The target was a DUF6881 domain-containing protein from Gammaproteobacteria: MKYIDVTWNHESSVYPIRLVSEVGADNFEIRKLEFFSDGTVGIATSNQSSKTTLLGTDVVPSIEEINSDPLFFAKVITQQEFDKLWEIHVVNGI

The starting minibinder was: SPEYEARRQRLRGLIAEIRENPDEYRENPENAERVFQILLAKAIELGLSDTDFLRVMRVVMSISQ

Co-folded model of the target and the binder:
């Protein structure tokens, strides 16, 4: 399991400003949170999703690949950091 | 799921279109914002995940040199 945190620099209220993903050993996204400029949070799993937030359907690019585009800033985070966000926004934020 | 697979196939179709038409999608400093907005609009029309849009932009970067 790998956990990534991607900041997306843009001025739109329609697209997330931050994506936080749980990525499996096959590099497919398993769970995700999306954070929007208005403070709303989208979530996705294999069997649960916010209306506008959906799991990716292909291999997630590496940190290095994502960071090659100056609009994005990606970093690795821990499982504990991901699980804390998940608890706040999915478990307790239902 | 059928919806997930349909999204996957639409993503692969967009990637193929970009690779088959590099002159339409290749970025340079003068057109980069326009190309980004075109592809973002296409991704929205196709219902693609924002994570899948990261893959699309990697393909664009790979053809833009």
């Amino acid at each position: 399991m790998k956990y990534i945190d991607v900041t997306w620099n843009h001025e739109s209220s329609v697209y997330p400003i931050r994506l936080v993903s749980e990525v499996g050993a096959d590099n497919f996204e398993i769970r995700k949170l999306e954070f929007f400029s208005d403070g709303t949070v989208g979530i996705a799993t294999s069997n649960q999703s916010s209306k506008t937030t959906l799991l990716g359907t292909d291999v997630v690019p590496s940190i290095e690949e994502i960071n090659s585009d100056p609009l994005f800033f990606a970093k690795v985070i821990t499982q504990q950091e991901f699980d804390k966000l998940w608890e706040i926004h999915v478990v307790n934020g239902i | 799921s059928p919806e997930y697979e349909a999204r996957r196939q639409r993503l692969r179709g967009l990637i193929a279109e970009i690779r088959e038409n590099p002159d339409e999608y290749r970025e340079n400093p003068e057109n980069a914002e326009r190309v980004f907005q075109i592809l973002l609009a296409k991704a929205i029309e196709l219902g693609l995940s924002d994570t899948d849009f990261l893959r699309v932009m990697r393909v664009v970067m790979s053809i833009s040199q």

Every structure and every change in binding described here was predicted by computer, not measured.

We begin with R12A, in the binder's first helix, where Arg12 had no lasting contact with the target. The substitution left the predicted interaction essentially undisturbed, and the starting sequence remained the baseline. Alanine made no steady contact either, so the long side chain was probably dispensable.

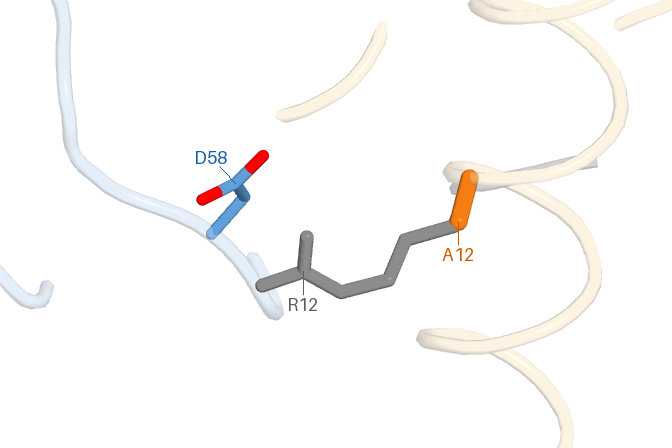
R12A near target Asp58, with the old side chain in gray, the new one in orange and the target in blue. These views use one predicted model apiece and draw its polar contacts as dashes; the text counts only contacts that most of the models share.

The next design, R12P/R55K, changed the same arginine along with Arg55 in helix 3, which grazed target Asp58, Val59 and Pro61. The pair yielded a far looser predicted binder. Lys55 formed a salt bridge with target Asp58, but binder Ser49 lost hydrogen bonds. Proline may have distorted helix 1, though its effect was not isolated.

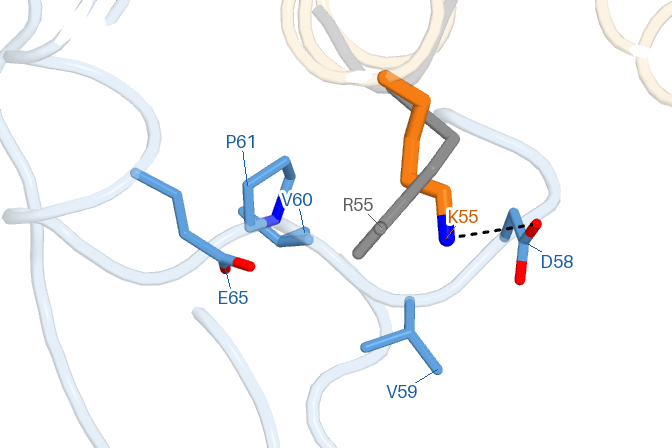
R55K beside target Asp58, Val59 and Pro61.

F36V/S49E replaced Phe36 in helix 2, which rested on target Trp8 and Leu71, and Ser49 in a loop, which hydrogen-bonded to target Lys32 and the backbone of target Leu54 and Gly56. Modelled in complex, this variant seemed a weaker binder. Val36 no longer reached the tryptophan, and Glu49 made none of serine's hydrogen bonds. Either loss could have mattered.

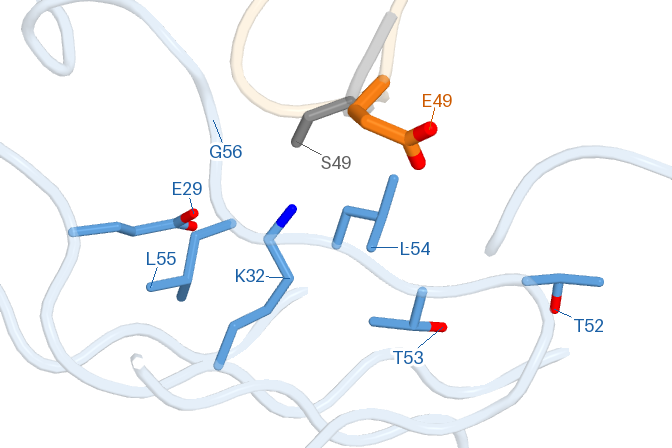
S49E among target Glu29, Lys32, Leu54 and Gly56.

D52L removed a helix 3 aspartate that lay against target Gly56 and Thr57, hydrogen-bonding to the threonine's side chain and backbone. Predicted affinity was far lower than the baseline's. The variant could not be placed reliably on the target, plausibly because leucine cannot supply those hydrogen bonds.

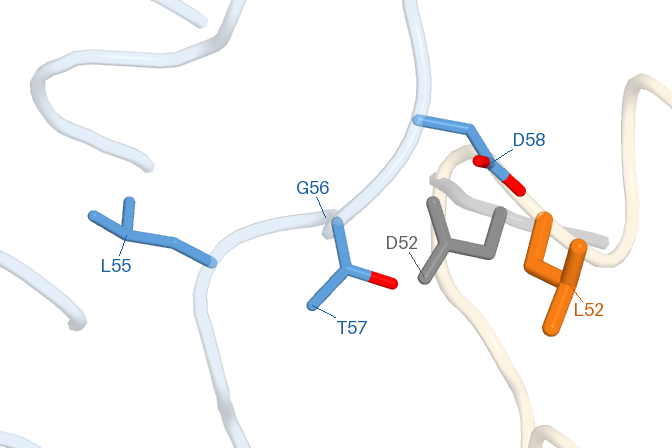
D52L by the target loop from Leu55 to Asp58.

F36Y added a hydroxyl to the binder ring that touched target Trp8 and Leu71. What we got was a large improvement in predicted binding, and a new baseline. Tyr36 kept that packing and hydrogen-bonded to Trp8. Binder Leu40 and Asp50 also settled against the tryptophan, and binder Phe53 against target Phe72. The added bond probably helped seat the surrounding hydrophobic patch.

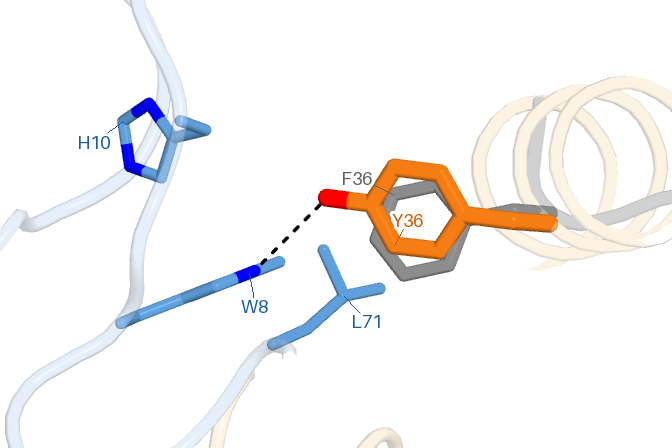
F36Y with target Trp8, His10 and Leu71.

T51Y enlarged a helix 3 threonine that hydrogen-bonded to target Glu29 and Lys32 and touched target Gly56 and Val60. It made for a much worse binder in the prediction. The tyrosine reached target Ile4, Leu19 and Pro61, but threonine's hydrogen bonds disappeared, as did some from binder Ser49. Extra hydrophobic contact apparently could not pay for a disrupted polar network.

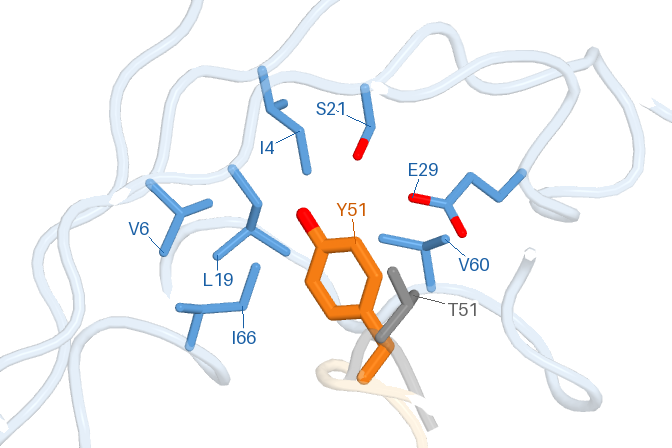
T51Y among target Ile4, Leu19, Glu29 and Val60.

D50Y/S62K also fell in helix 3. Asp50 touched target Trp8 and Pro16 and sat close to the like-charged target Glu34, while Ser62 had no steady partner. With these substitutions the modelled interaction was reinforced, and both joined the baseline. Tyr50 lay against target Trp8, Tyr15 and Pro16, and Lys62 stayed off the interface. Relief of charge repulsion was a plausible reason, but neither substitution was tested alone.

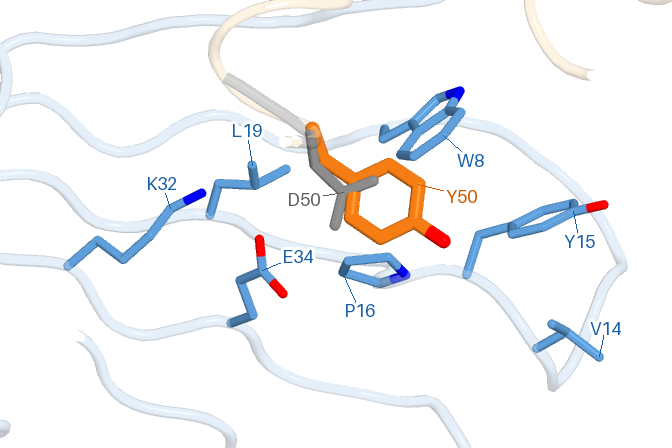
D50Y with target Trp8, Tyr15, Pro16 and Glu34.

S49I put a branched hydrophobic group in place of the loop serine that bonded to target Lys32 and the nearby target backbone. Applied to this baseline, it yielded a far looser predicted binder. No dependable arrangement of the complex emerged. The loop may need a small, polar residue here.

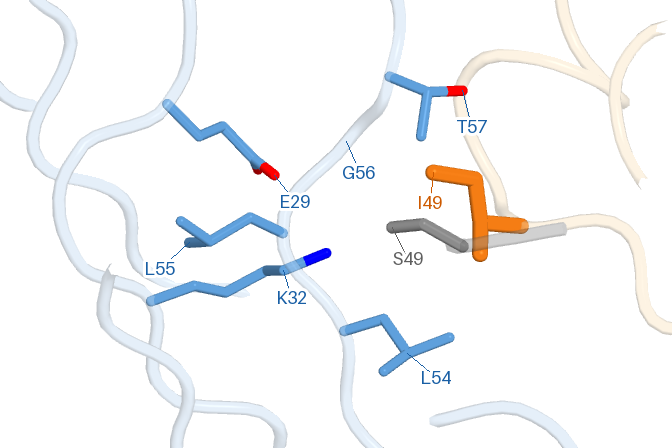
S49I near target Lys32, Leu54 and Gly56.

Y4L/I44W changed Tyr4 in helix 1, which touched target Thr57 and hydrogen-bonded to the backbone of target Gly56, and Ile44 in helix 2, which leaned on target Tyr15. The modelled variant appeared to bind more weakly. Leu4 still met the threonine but lacked the hydrogen bond, and Trp44 found no stable contact. The two effects could not be separated here.

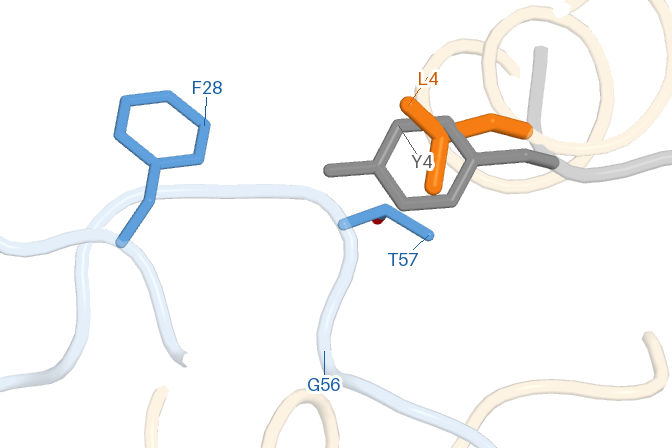
Y4L beside target Phe28, Gly56 and Thr57.

Y50P/R58A/M61R ran along helix 3. Tyr50 had touched target Trp8, Tyr15 and Pro16; Arg58 had met target Pro61 and formed a salt bridge with target Glu65; Met61 had touched target Asp69. Computed affinity seemed about the same, so the baseline stood. Pro50 contacted target Pro16, Leu19 and Glu34, Ala58 kept only target Pro61, and Arg61 added a hydrogen bond to the backbone of target Ser68. Gains and losses may have cancelled.

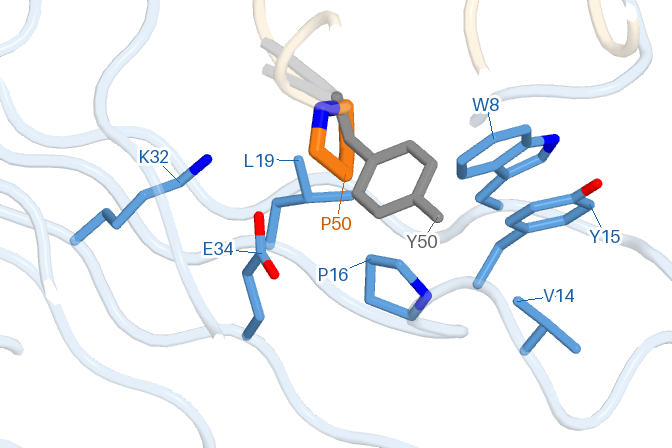
Y50P, from Y50P/R58A/M61R, near target Pro16, Leu19 and Glu34.

I44A trimmed the binder isoleucine that rested on target Tyr15. Introducing it brought no real shift in predicted binding, and it was not kept. Alanine lost the contact, which suggested that this bit of packing contributed little.

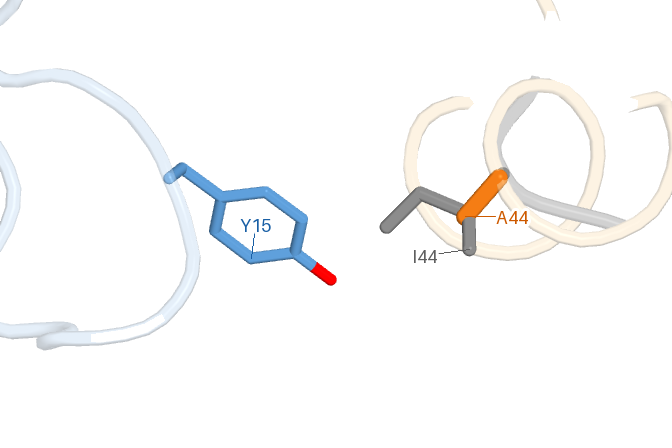
I44A next to target Tyr15.

Y50P then came alone, removing the binder ring that lay on target Trp8, Tyr15 and Pro16. Against the target, it made for a worse predicted binder. Proline touched target Tyr15, Pro16 and Glu34 but not Trp8, and binder Phe53 came away from target Phe72. Lost aromatic packing was a likely cost. By comparison, R58A, M61R or both had apparently compensated for the proline earlier.

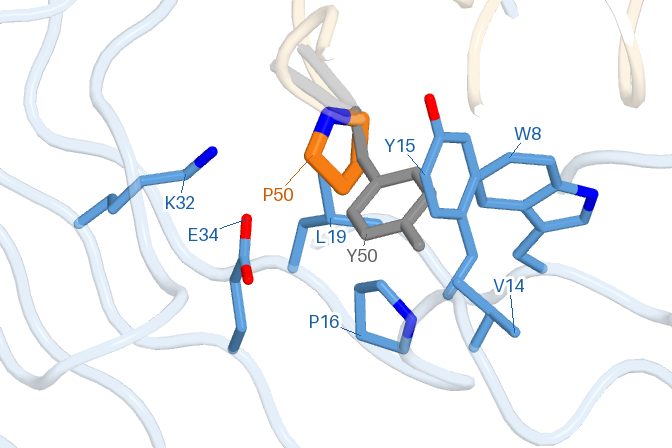
Y50P with target Trp8, Tyr15, Pro16 and Glu34.

Y50D/L54I/R58A returned that same tyrosine to aspartate. It also changed binder Leu54, which touched target Val6, Pro61 and Phe72, and binder Arg58, the salt-bridge partner of target Glu65. The predicted interaction was strengthened, and this design became the baseline. Ile54 nestled against target Leu19, Ile66 and Phe72, Ala58 stayed on target Pro61, and binder Arg55 gained a salt bridge with target Asp58. A better hydrophobic fit and the new charge pair may have outweighed Asp50's return beside target Glu34 and the loss of hydrogen bonds from binder Ser49. No single substitution could be credited.

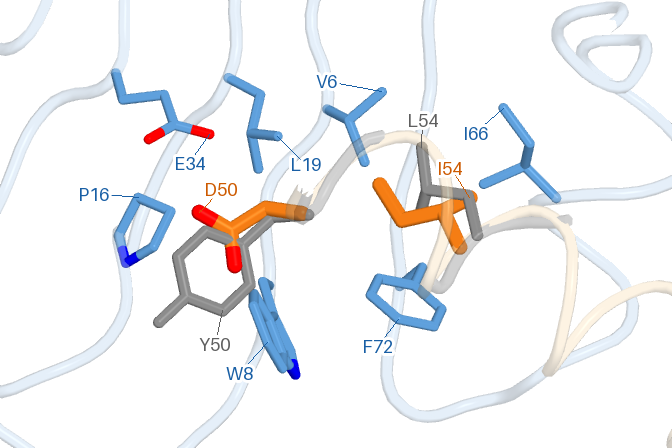
Y50D and L54I among target Trp8, Leu19, Glu34, Ile66 and Phe72.

G47I/D52T/M61K altered a loop glycine that brushed target Leu54, the aspartate bonded to target Thr57, and a methionine lying on target Ser68 and Asp69. Together they yielded a far looser binder in the calculation. Its position on the target was too uncertain to read contacts from. Losing Asp52 was a reasonable suspect after D52L, although replacing glycine could also have strained the loop.

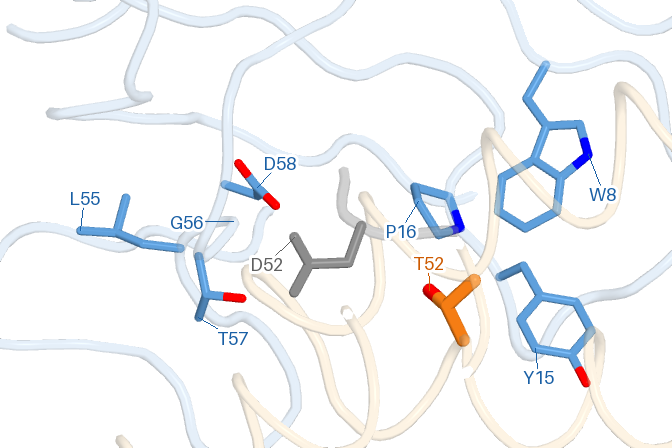
D52T, with the variant laid onto the earlier design's pose, near target Gly56, Thr57 and Asp58.

I44E placed a charge where binder Ile44 met target Tyr15. Modelled with the target, the variant seemed no different as a binder, and the baseline stayed. Glu44 hydrogen-bonded to the tyrosine. As with alanine, the position appeared tolerant, and a new hydrogen bond may gain little when water could supply one just as well.

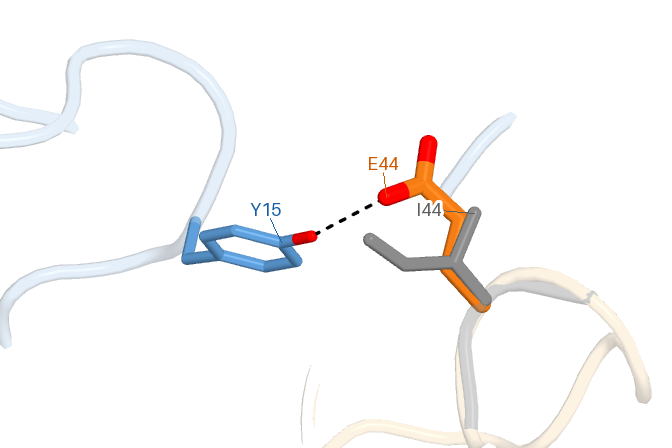
I44E beside target Tyr15.

Y36N/S49R/D50E replaced the tyrosine bonded to target Trp8, the serine resting on target Leu54, and the aspartate against target Trp8, Pro16 and Glu34. Compared with the baseline, expected affinity was much lower. Asn36 retained only target Leu71. Arg49 bonded to the backbone of target Thr52, Glu50 still faced a like charge, and binder Arg55 lost its salt bridge. Giving up the ring at 36 and crowding position 49 were both plausible causes.

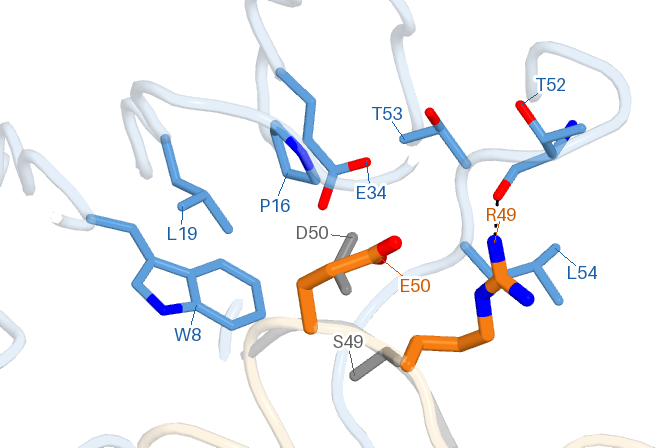
D50E and S49R with target Trp8, Pro16, Glu34, Thr52 and Leu54.

R12H/D52H/M61H put histidines in place of Arg12, which skimmed target Asp58; Asp52, which held target Gly56 and Thr57; and Met61, which touched target Ser68 and Asp69. The result was a steep decline in predicted binding. His52 kept the hydrogen bonds to Thr57 but not the contact with Gly56, His61 kept only Ser68, and binder Arg7 let go of target Leu55 and Thr57. Aspartate's size or charge may therefore matter beyond its hydrogen bonding, though the other histidines could have contributed.

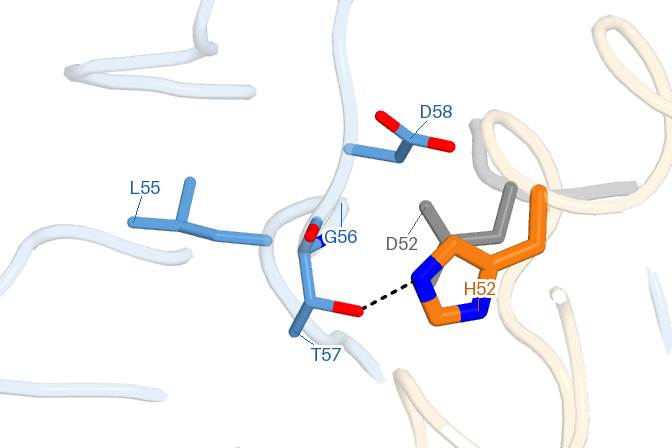
D52H against target Leu55, Gly56, Thr57 and Asp58.

S49L/R55Q/A58L changed the serine on target Leu54, the arginine paired with target Asp58, and the alanine on target Pro61. This made for a far worse predicted binder. Leu49 only grazed target Thr52, Gln55 traded the salt bridge for a hydrogen bond to the backbone of target Val59, and Leu58 reached target Glu65. Meanwhile binder Phe53 lost target Phe72, and binder Ile54 lost target Leu19 and Ile66, suggesting that helix 3 sat less snugly.

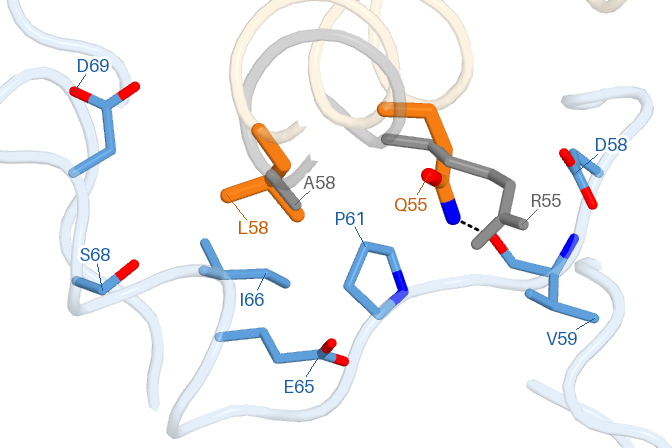
R55Q and A58L along target Asp58, Val59, Pro61 and Glu65.

The best design overall was thus the one produced by Y50D/L54I/R58A. It differed from the start by F36Y/L54I/R58A/S62K and was predicted to bind far better, with a confidently modelled interface.

Its sequence was: SPEYEARRQRLRGLIAEIRENPDEYRENPENAERVYQILLAKAIELGLSDTDFIRVMAVVMKISQ

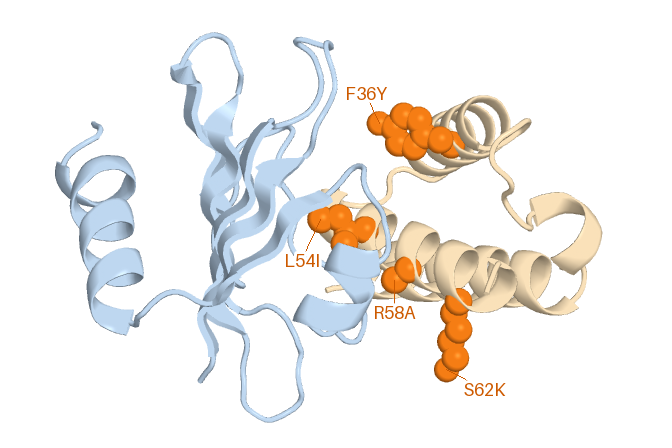
The whole final complex, with the target in pale blue, the binder in pale orange and the side chains that differ from the start as orange spheres.

So what did this target want from a binder? The predictions favored covering its hydrophobic residues. Binder position 36 did best as tyrosine, whose ring met target Trp8 and Leu71 while it hydrogen-bonded to the tryptophan. Binder Leu40, Phe53 and Met57 extended that packing across target Trp8 and Phe72. Isoleucine at binder position 54 and alanine at 58 were favored as part of a combination, in which binder Arg55 paired with target Asp58.

The predictions also favored compact polar residues where helix 3 began: serine at 49, threonine at 51 for target Glu29 and Lys32, and aspartate at 52 for target Thr57. Binder Tyr4, Arg7 and Arg8 rested on that same target threonine. Binder position 50 accepted tyrosine or aspartate in different settings, while position 44 tolerated alanine or glutamate and position 12 tolerated alanine.

What the predictions disfavored was added bulk at binder positions 49 or 51, every tested replacement of Asp52, and proline alone at 50. Designs that lost the ring at 36 or put proline into helix 1 also fared poorly, though always alongside other substitutions.